The target is a bacterial SET domain-containing protein-lysine N-methyltransferase: MDKNLRYPLITGKSRIAGKGAFAGQAIAAKKKLGNMGGEIISYKEAQKRVKKQPGNVLFMVEFDNEDIALDASVNSNALRYINHSCDPNTYMRRAYRKVEFYTLRSVRKGEELTCDYGETHHDGKLPCRCGAKNCRGFI

The starting nanobody, numbered sequentially along the chain, is: QLQLVESGGGLVQAGGSMRLSCAASRNIEIFVVGWHRQAPGKQRELVAKIGIGGTDYADSVKGRFTISRDNTKNTVYLQMNSLKVEDTAVYYCAAYLPGGTMTYWGQGTQVTVSS

A model of the two together, with the target as the first chain:
Amino acid sequence: MDKNLRYPLITGKSRIAGKGAFAGQAIAAKKKLGNMGGEIISYKEAQKRVKKQPGNVLFMVEFDNEDIALDASVNSNALRYINHSCDPNTYMRRAYRKVEFYTLRSVRKGEELTCDYGETHHDGKLPCRCGAKNCRGFI
Amino acid sequence: QLQLVESGGGLVQAGGSMRLSCAASRNIEIFVVGWHRQAPGKQRELVAKIGIGGTDYADSVKGRFTISRDNTKNTVYLQMNSLKVEDTAVYYCAAYLPGGTMTYWGQGTQVTVSS
């Protein structure tokens, strides 16, 4: 088990989008799932990588500290693959060079983990497949 | 948390021009920043976006709209020329890191083009 994870998480094909993250066991509400893996990089290095990045392979998380970002494209773990939902079962917290995920409610073994990232950067052209009754319809 | 605030909207006659501003609460140099619009009864659509790799425009605005960025002011602009009634919409600024999961949205600014 990845040392940054507090529970077993499984990646696999998602009904929502591409690859997803799934609970490897039942997990109670309000539990820390772990820290996202990756590499803390400078803004200059982030700019360099963004300029060279083909398509969708880059995955970065910014911090309120404007000097750095977490590049989760490298040394990643299952948390990178948590997909969007308009009625999520996790939330993300960013502080002090860490990206953490917590359950909002209890999840069953095998349940896909999801987070509300808001409207995504697909320019409103992709349908949202999260299945929530409050679904915004597009990502 | 990145915050975006749009300004510059209002009423303009067809054929006129208007400039929208999107002010960010922090440095947005590595972000992709875009303008989207939503007309009444329609889905939100991308109008223009700017990133390190360049700019991109919806076909309906090419040649009339120009997106630009001033990183020293953390501000992205949309210059809209030769405005048409069909450009009437709420215009939203949005920003994201390439490959990232988070998209940040402003509250929007109304643009109304009268004939």

All structures and changes in binding described here are computed, and none is measured.

With Ile52→Ser/Gly99→Asp, predicted affinity decreases relative to the starting nanobody, which remains the working design. Ile52 in CDR2 rests against the target's helical Val50 and Lys51, while Gly99 in CDR3 grazes target Leu58, Phe59 and His121. Aspartate may be unwelcome beside these largely nonpolar groups, but the variant has no reliable binding geometry to confirm this.

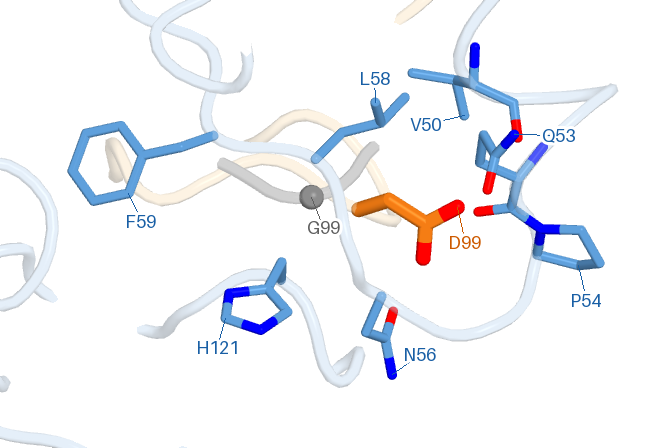
Gly99→Asp is shown near target Leu58, Phe59 and His121, with the old side chain gray, the new one orange and target residues blue. Only one of the repeated predictions is pictured each time, with dashes for its possible hydrogen bonds; the text follows the consensus of the predictions, so the two can differ.

Phe31→Ile/Tyr104→Met decreases predicted affinity. Both original rings meet target Glu62: Phe31 in CDR1 lies against it, and Tyr104 in CDR3 hydrogen bonds to it and to target Arg94. The new contacts are uncertain, but methionine lacks the hydroxyl suited to those charged partners.

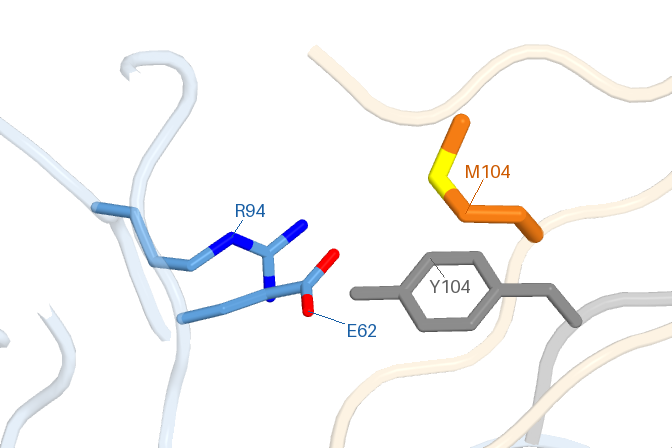
Tyr104→Met is shown with target Glu62 and Arg94.

For Pro98→Met/Gly99→Ser in CDR3, predicted affinity decreases. Pro98 originally touches target Val50, and the variant cannot be placed reliably. Proline restricts the backbone whereas glycine permits unusual turns, so replacing both may alter the loop's shape.

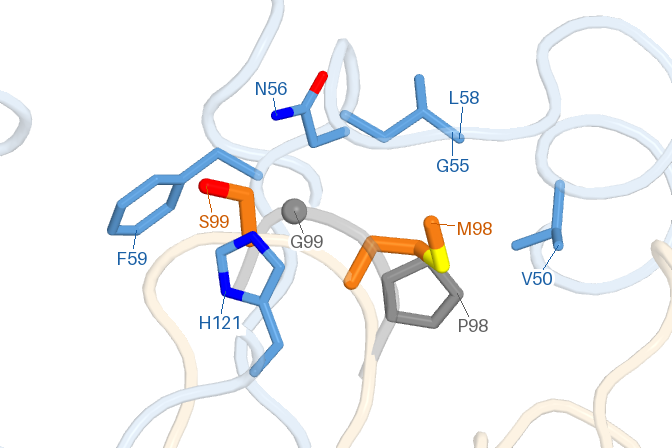
Pro98→Met/Gly99→Ser appears beside target Val50, Leu58, Phe59 and His121.

The CDR3 pair Gly99→Tyr/Thr103→Lys brings a decrease in predicted affinity. Thr103 had hydrogen bonded to the backbone of target Glu119. The longer lysine may miss that bond, or tyrosine may crowd target Leu58 and Phe59, though no dependable complex emerges to distinguish these possibilities.

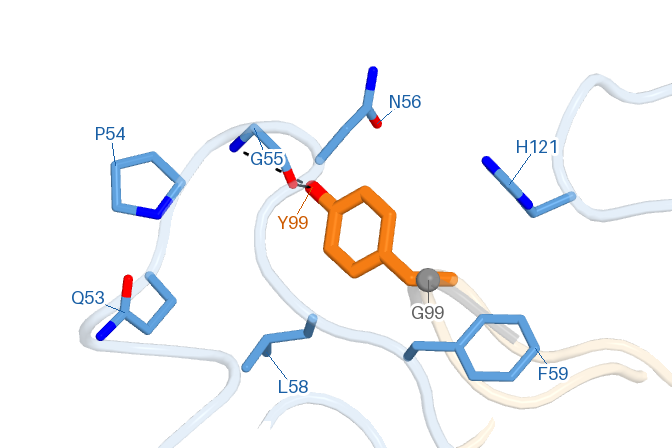
Gly99→Tyr is drawn with target Leu58, Phe59 and His121.

Swapping Tyr96→His/Leu97→Arg in CDR3 decreases predicted affinity. In the working design, Tyr96 leans on target His121 and Leu97 lies along the target strand at Met60, Val61 and Glu62. The new arrangement is unresolved, but a long, charged arginine may suit this partly hydrophobic patch poorly despite the nearby glutamate.

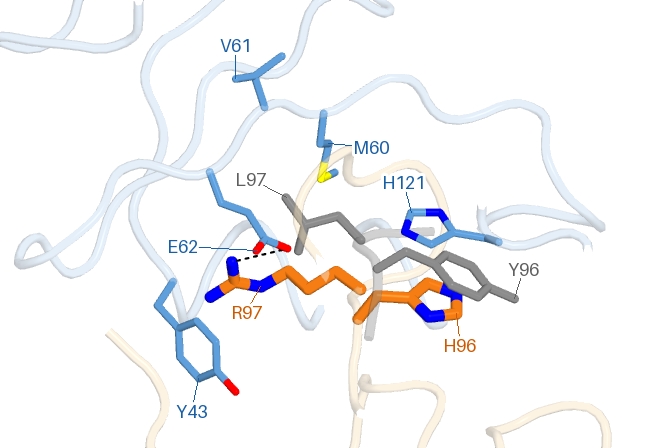
Tyr96→His/Leu97→Arg is shown with target Met60, Val61, Glu62 and His121.

With Ile28→Leu/Lys49→Tyr, predicted affinity decreases. Ile28 in CDR1 has no consistent partner on the target, whereas Lys49 in CDR2 forms a salt bridge with target Asp123. Neutral tyrosine cannot preserve that charge pair, a plausible cost, although the variant's placement is uncertain and the leucine could also matter.

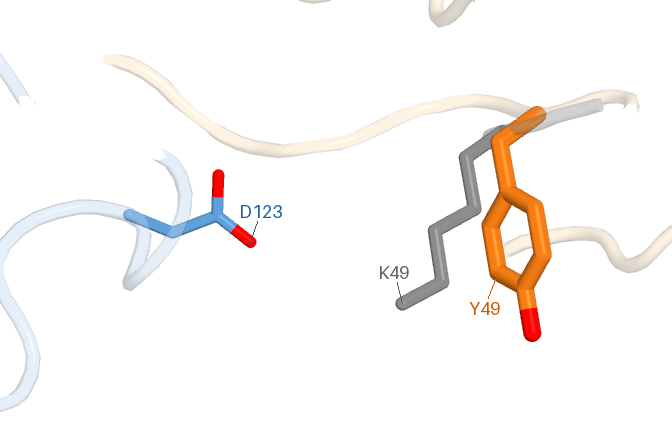
Lys49→Tyr appears with target Asp123.

The design carrying Gly99→Glu/Gly100→Asn shows a decrease in predicted affinity. The backbone of Gly100 originally hydrogen bonds to target His121. Adding side chains to consecutive CDR3 glycines may distort that stretch of loop, but the resulting contacts cannot be assigned.

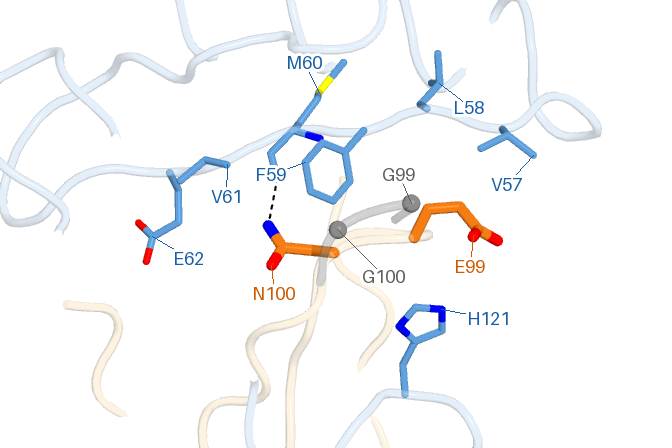
Gly99→Glu/Gly100→Asn is drawn beside target Val57 through Glu62 and His121.

Glu29→Arg/Thr103→His decreases predicted affinity. Both swaps replace hydrogen bonding residues, Glu29 in CDR1 pairing with target Gln47 and Thr103 with the backbone of target Glu119. Charge reversal near target Lys51 could be unfavorable, as could histidine's bulk, but there is no trustworthy geometry to judge from.

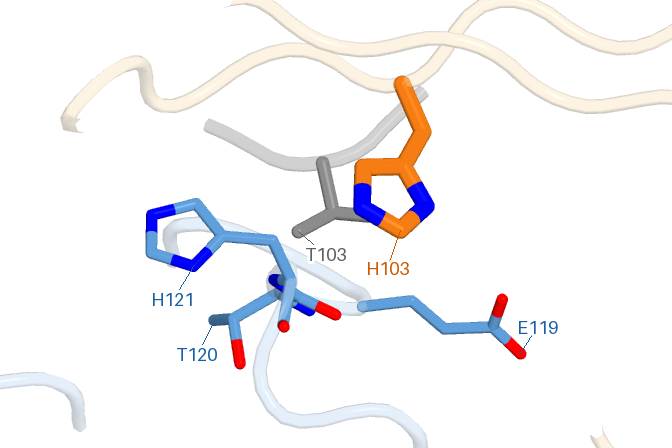
Thr103→His is shown with target Glu119, Thr120 and His121.

After Asn27→Tyr/Gly99→Tyr, predicted affinity decreases. Asn27 in CDR1 sits against target Tyr43, and a second ring might in principle stack there, yet no convincing complex forms. Every design that replaces Gly99 fares worse, suggesting a need for glycine, although each also carries another swap.

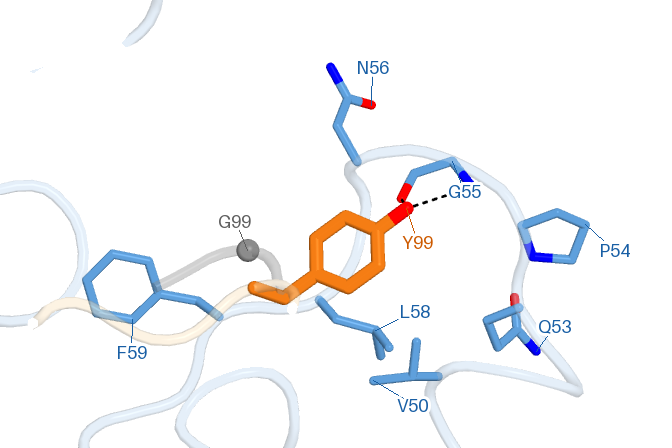
Gly99→Tyr appears among target Val50, Leu58 and Phe59.

Combining Lys49→His/Tyr96→Asn decreases predicted affinity. Mostly neutral histidine is a weak substitute in the salt bridge to target Asp123, and asparagine offers target His121 less surface than tyrosine does. Either loss could contribute, though the variant's position on the target is unclear.

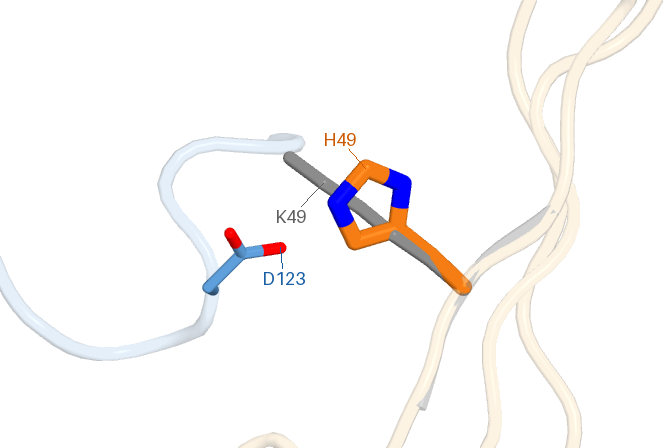
Lys49→His is shown near target Asp123, with the variant superimposed on the earlier design's pose.

With Ile52→Ser/Thr101→Gly, predicted affinity increases, and this becomes the working design. Ser52 retains contact with target Val50 but gives up Lys51. In CDR3, Thr101 had pressed against target Phe59 and Tyr117, whereas glycine only brushes target Met60, Val61, Met92, Tyr117 and His121. Elsewhere, binder Lys49 settles against target Asp123 and binder Tyr96 gains a hydrogen bond to it, while binder Thr103 loses its bond to the backbone of target Glu119. Glycine may let the loop seat more comfortably. The same serine swap fared worse alongside Gly99→Asp, so its partner seems to matter, but neither swap is tested alone.

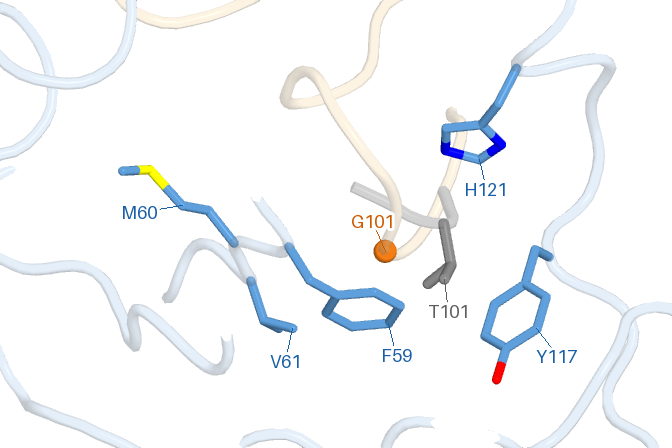
Thr101→Gly is drawn with target Phe59, Met60, Val61, Tyr117 and His121.

On this background, Arg26→Gly/Leu97→Ile sharply decreases predicted affinity and is not kept. Arg26 in CDR1 forms a salt bridge with target Glu62 and hydrogen bonds to the backbone of target Phe63 and Asp64. Glycine removes the charged side chain entirely, while isoleucine changes the shape presented to the target strand around Val61. Losing arginine is a plausible cause, but the swaps are not separated and the new binding mode is undetermined.

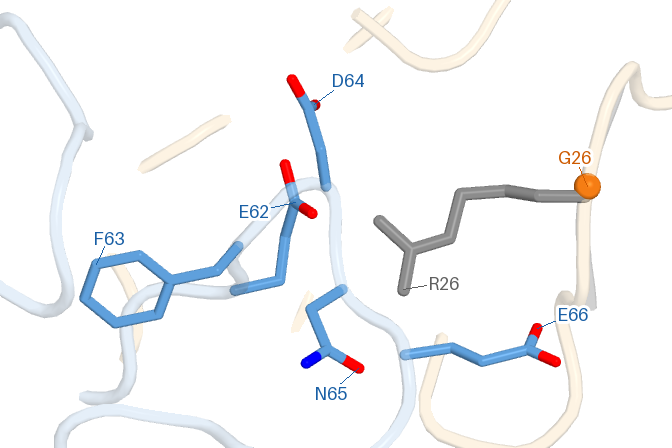
Arg26→Gly is shown near target Glu62, Phe63 and Asp64, with the variant overlaid on the earlier design's pose.

Tyr96→Arg/Leu97→Val greatly increases predicted affinity, and both swaps join the working design. Position 96 exchanges its contacts with target His121 and Asp123 for packing and a salt bridge with target Glu119, an acidic loop residue well matched to arginine. The smaller Val97 keeps hydrophobic contact with target Met60 and Val61 but releases Glu62. New hydrogen bonds link the backbone of binder Gly100 to that of target Met60, and the backbone of binder Met102 to target Glu62. Together, the swaps appear to fit CDR3 more closely to the target strand.

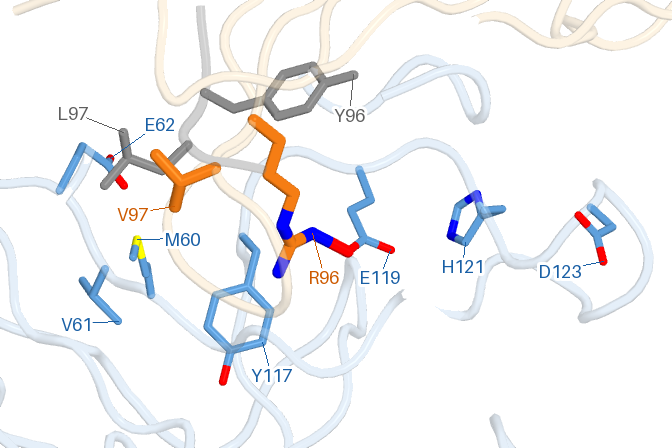
Tyr96→Arg/Leu97→Val appears with target Met60, Val61, Glu62, Glu119, His121 and Asp123.

For Ser52→Thr/Tyr104→Arg, predicted affinity decreases steeply, leaving the working design unchanged. Threonine still touches target Val50 but lacks serine's hydrogen bond to its backbone. Arg104 forms a salt bridge with target Asp64 in place of tyrosine's bonds to target Glu62 and Arg94. Binder Met102 also loses its bond to Glu62, although binder Val97 gains contact there. The new charge pair apparently cannot make up for the lost hydrogen bonds.

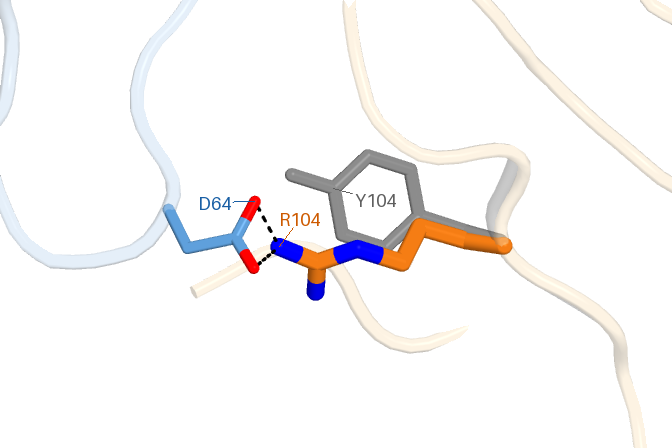
Tyr104→Arg is shown with target Asp64, with the old binder superimposed on the new pose.

Glu29→Asp/Arg96→Tyr decreases predicted affinity and is set aside. The shorter Asp29 keeps its hydrogen bond to target Gln47 but lacks the salt bridge that Glu29 makes with target Lys51 in the working design. Tyr96 returns to target His121 and Asp123, abandoning the bridge to Glu119, and binder Asn27 loses a hydrogen bond to target Tyr43. These losses seem to outweigh new backbone bonds from binder Gly100 and Gly101 to target His121, and added contact between binder Val97 and target Glu62.

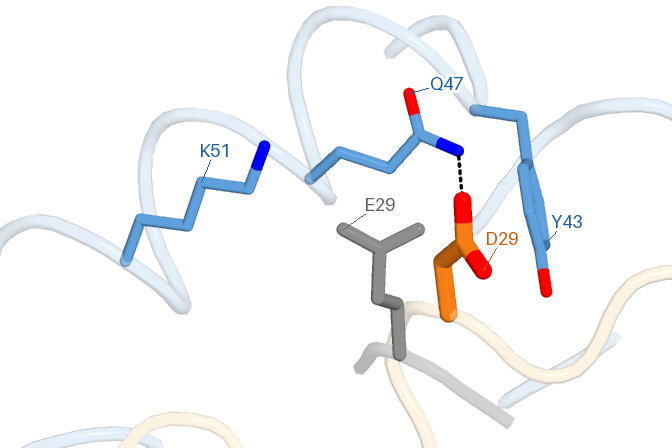
Glu29→Asp is drawn with target Tyr43, Gln47 and Lys51.

The best design overall carries Ile52→Ser/Tyr96→Arg/Leu97→Val/Thr101→Gly, with a confidently modelled interface and a large increase in predicted affinity over the start. Its sequence is: QLQLVESGGGLVQAGGSMRLSCAASRNIEIFVVGWHRQAPGKQRELVAKIGSGGTDYADSVKGRFTISRDNTKNTVYLQMNSLKVEDTAVYYCAARVPGGGMTYWGQGTQVTVSS

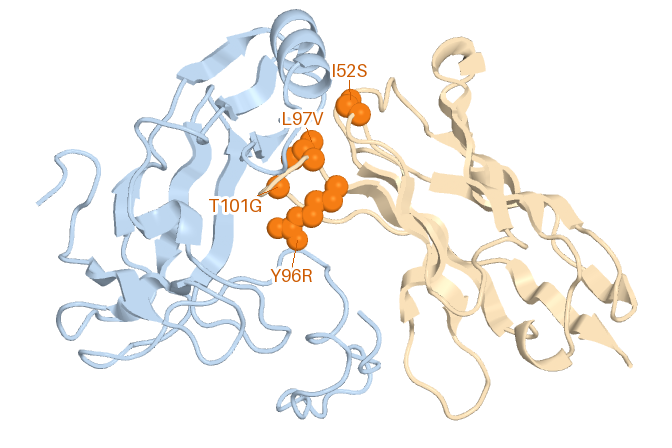
The whole final complex shows the target in pale blue, the binder in pale orange and the side chains that differ from the start as orange spheres.

The predictions favor a binder that holds the target helix with CDR1 and CDR2 while laying CDR3 along the nearby strand and loop. At the helix, this means polar Asn27 against target Tyr43 and Gln47, hydrophobic Ile30 against target Tyr43, Ala46 and Val50, an acid at position 29 long enough to reach target Lys51, and a small hydrogen bonding serine at 52. Around target Glu62 and Phe63, the favored binder retains Arg26, aromatic Phe31 and Tyr104, which links target Glu62 and Arg94.

In CDR3, the predictions favor arginine at 96 facing target Glu119, compact, nonpolar valine at 97, and Pro98 followed by three glycines, a stretch whose backbone pairs with target Met60. Binder Met102 adds nonpolar contact with target Met92 and Tyr117, while Thr103 and framework Trp105 bond to the target backbone at Tyr117 and Gly118, respectively. The predictions argue against adding side chains at 99 or 100, replacing Arg26 or Tyr104, and shortening or reversing the charge of Glu29, with the caution that every one of these preferences is inferred from paired swaps.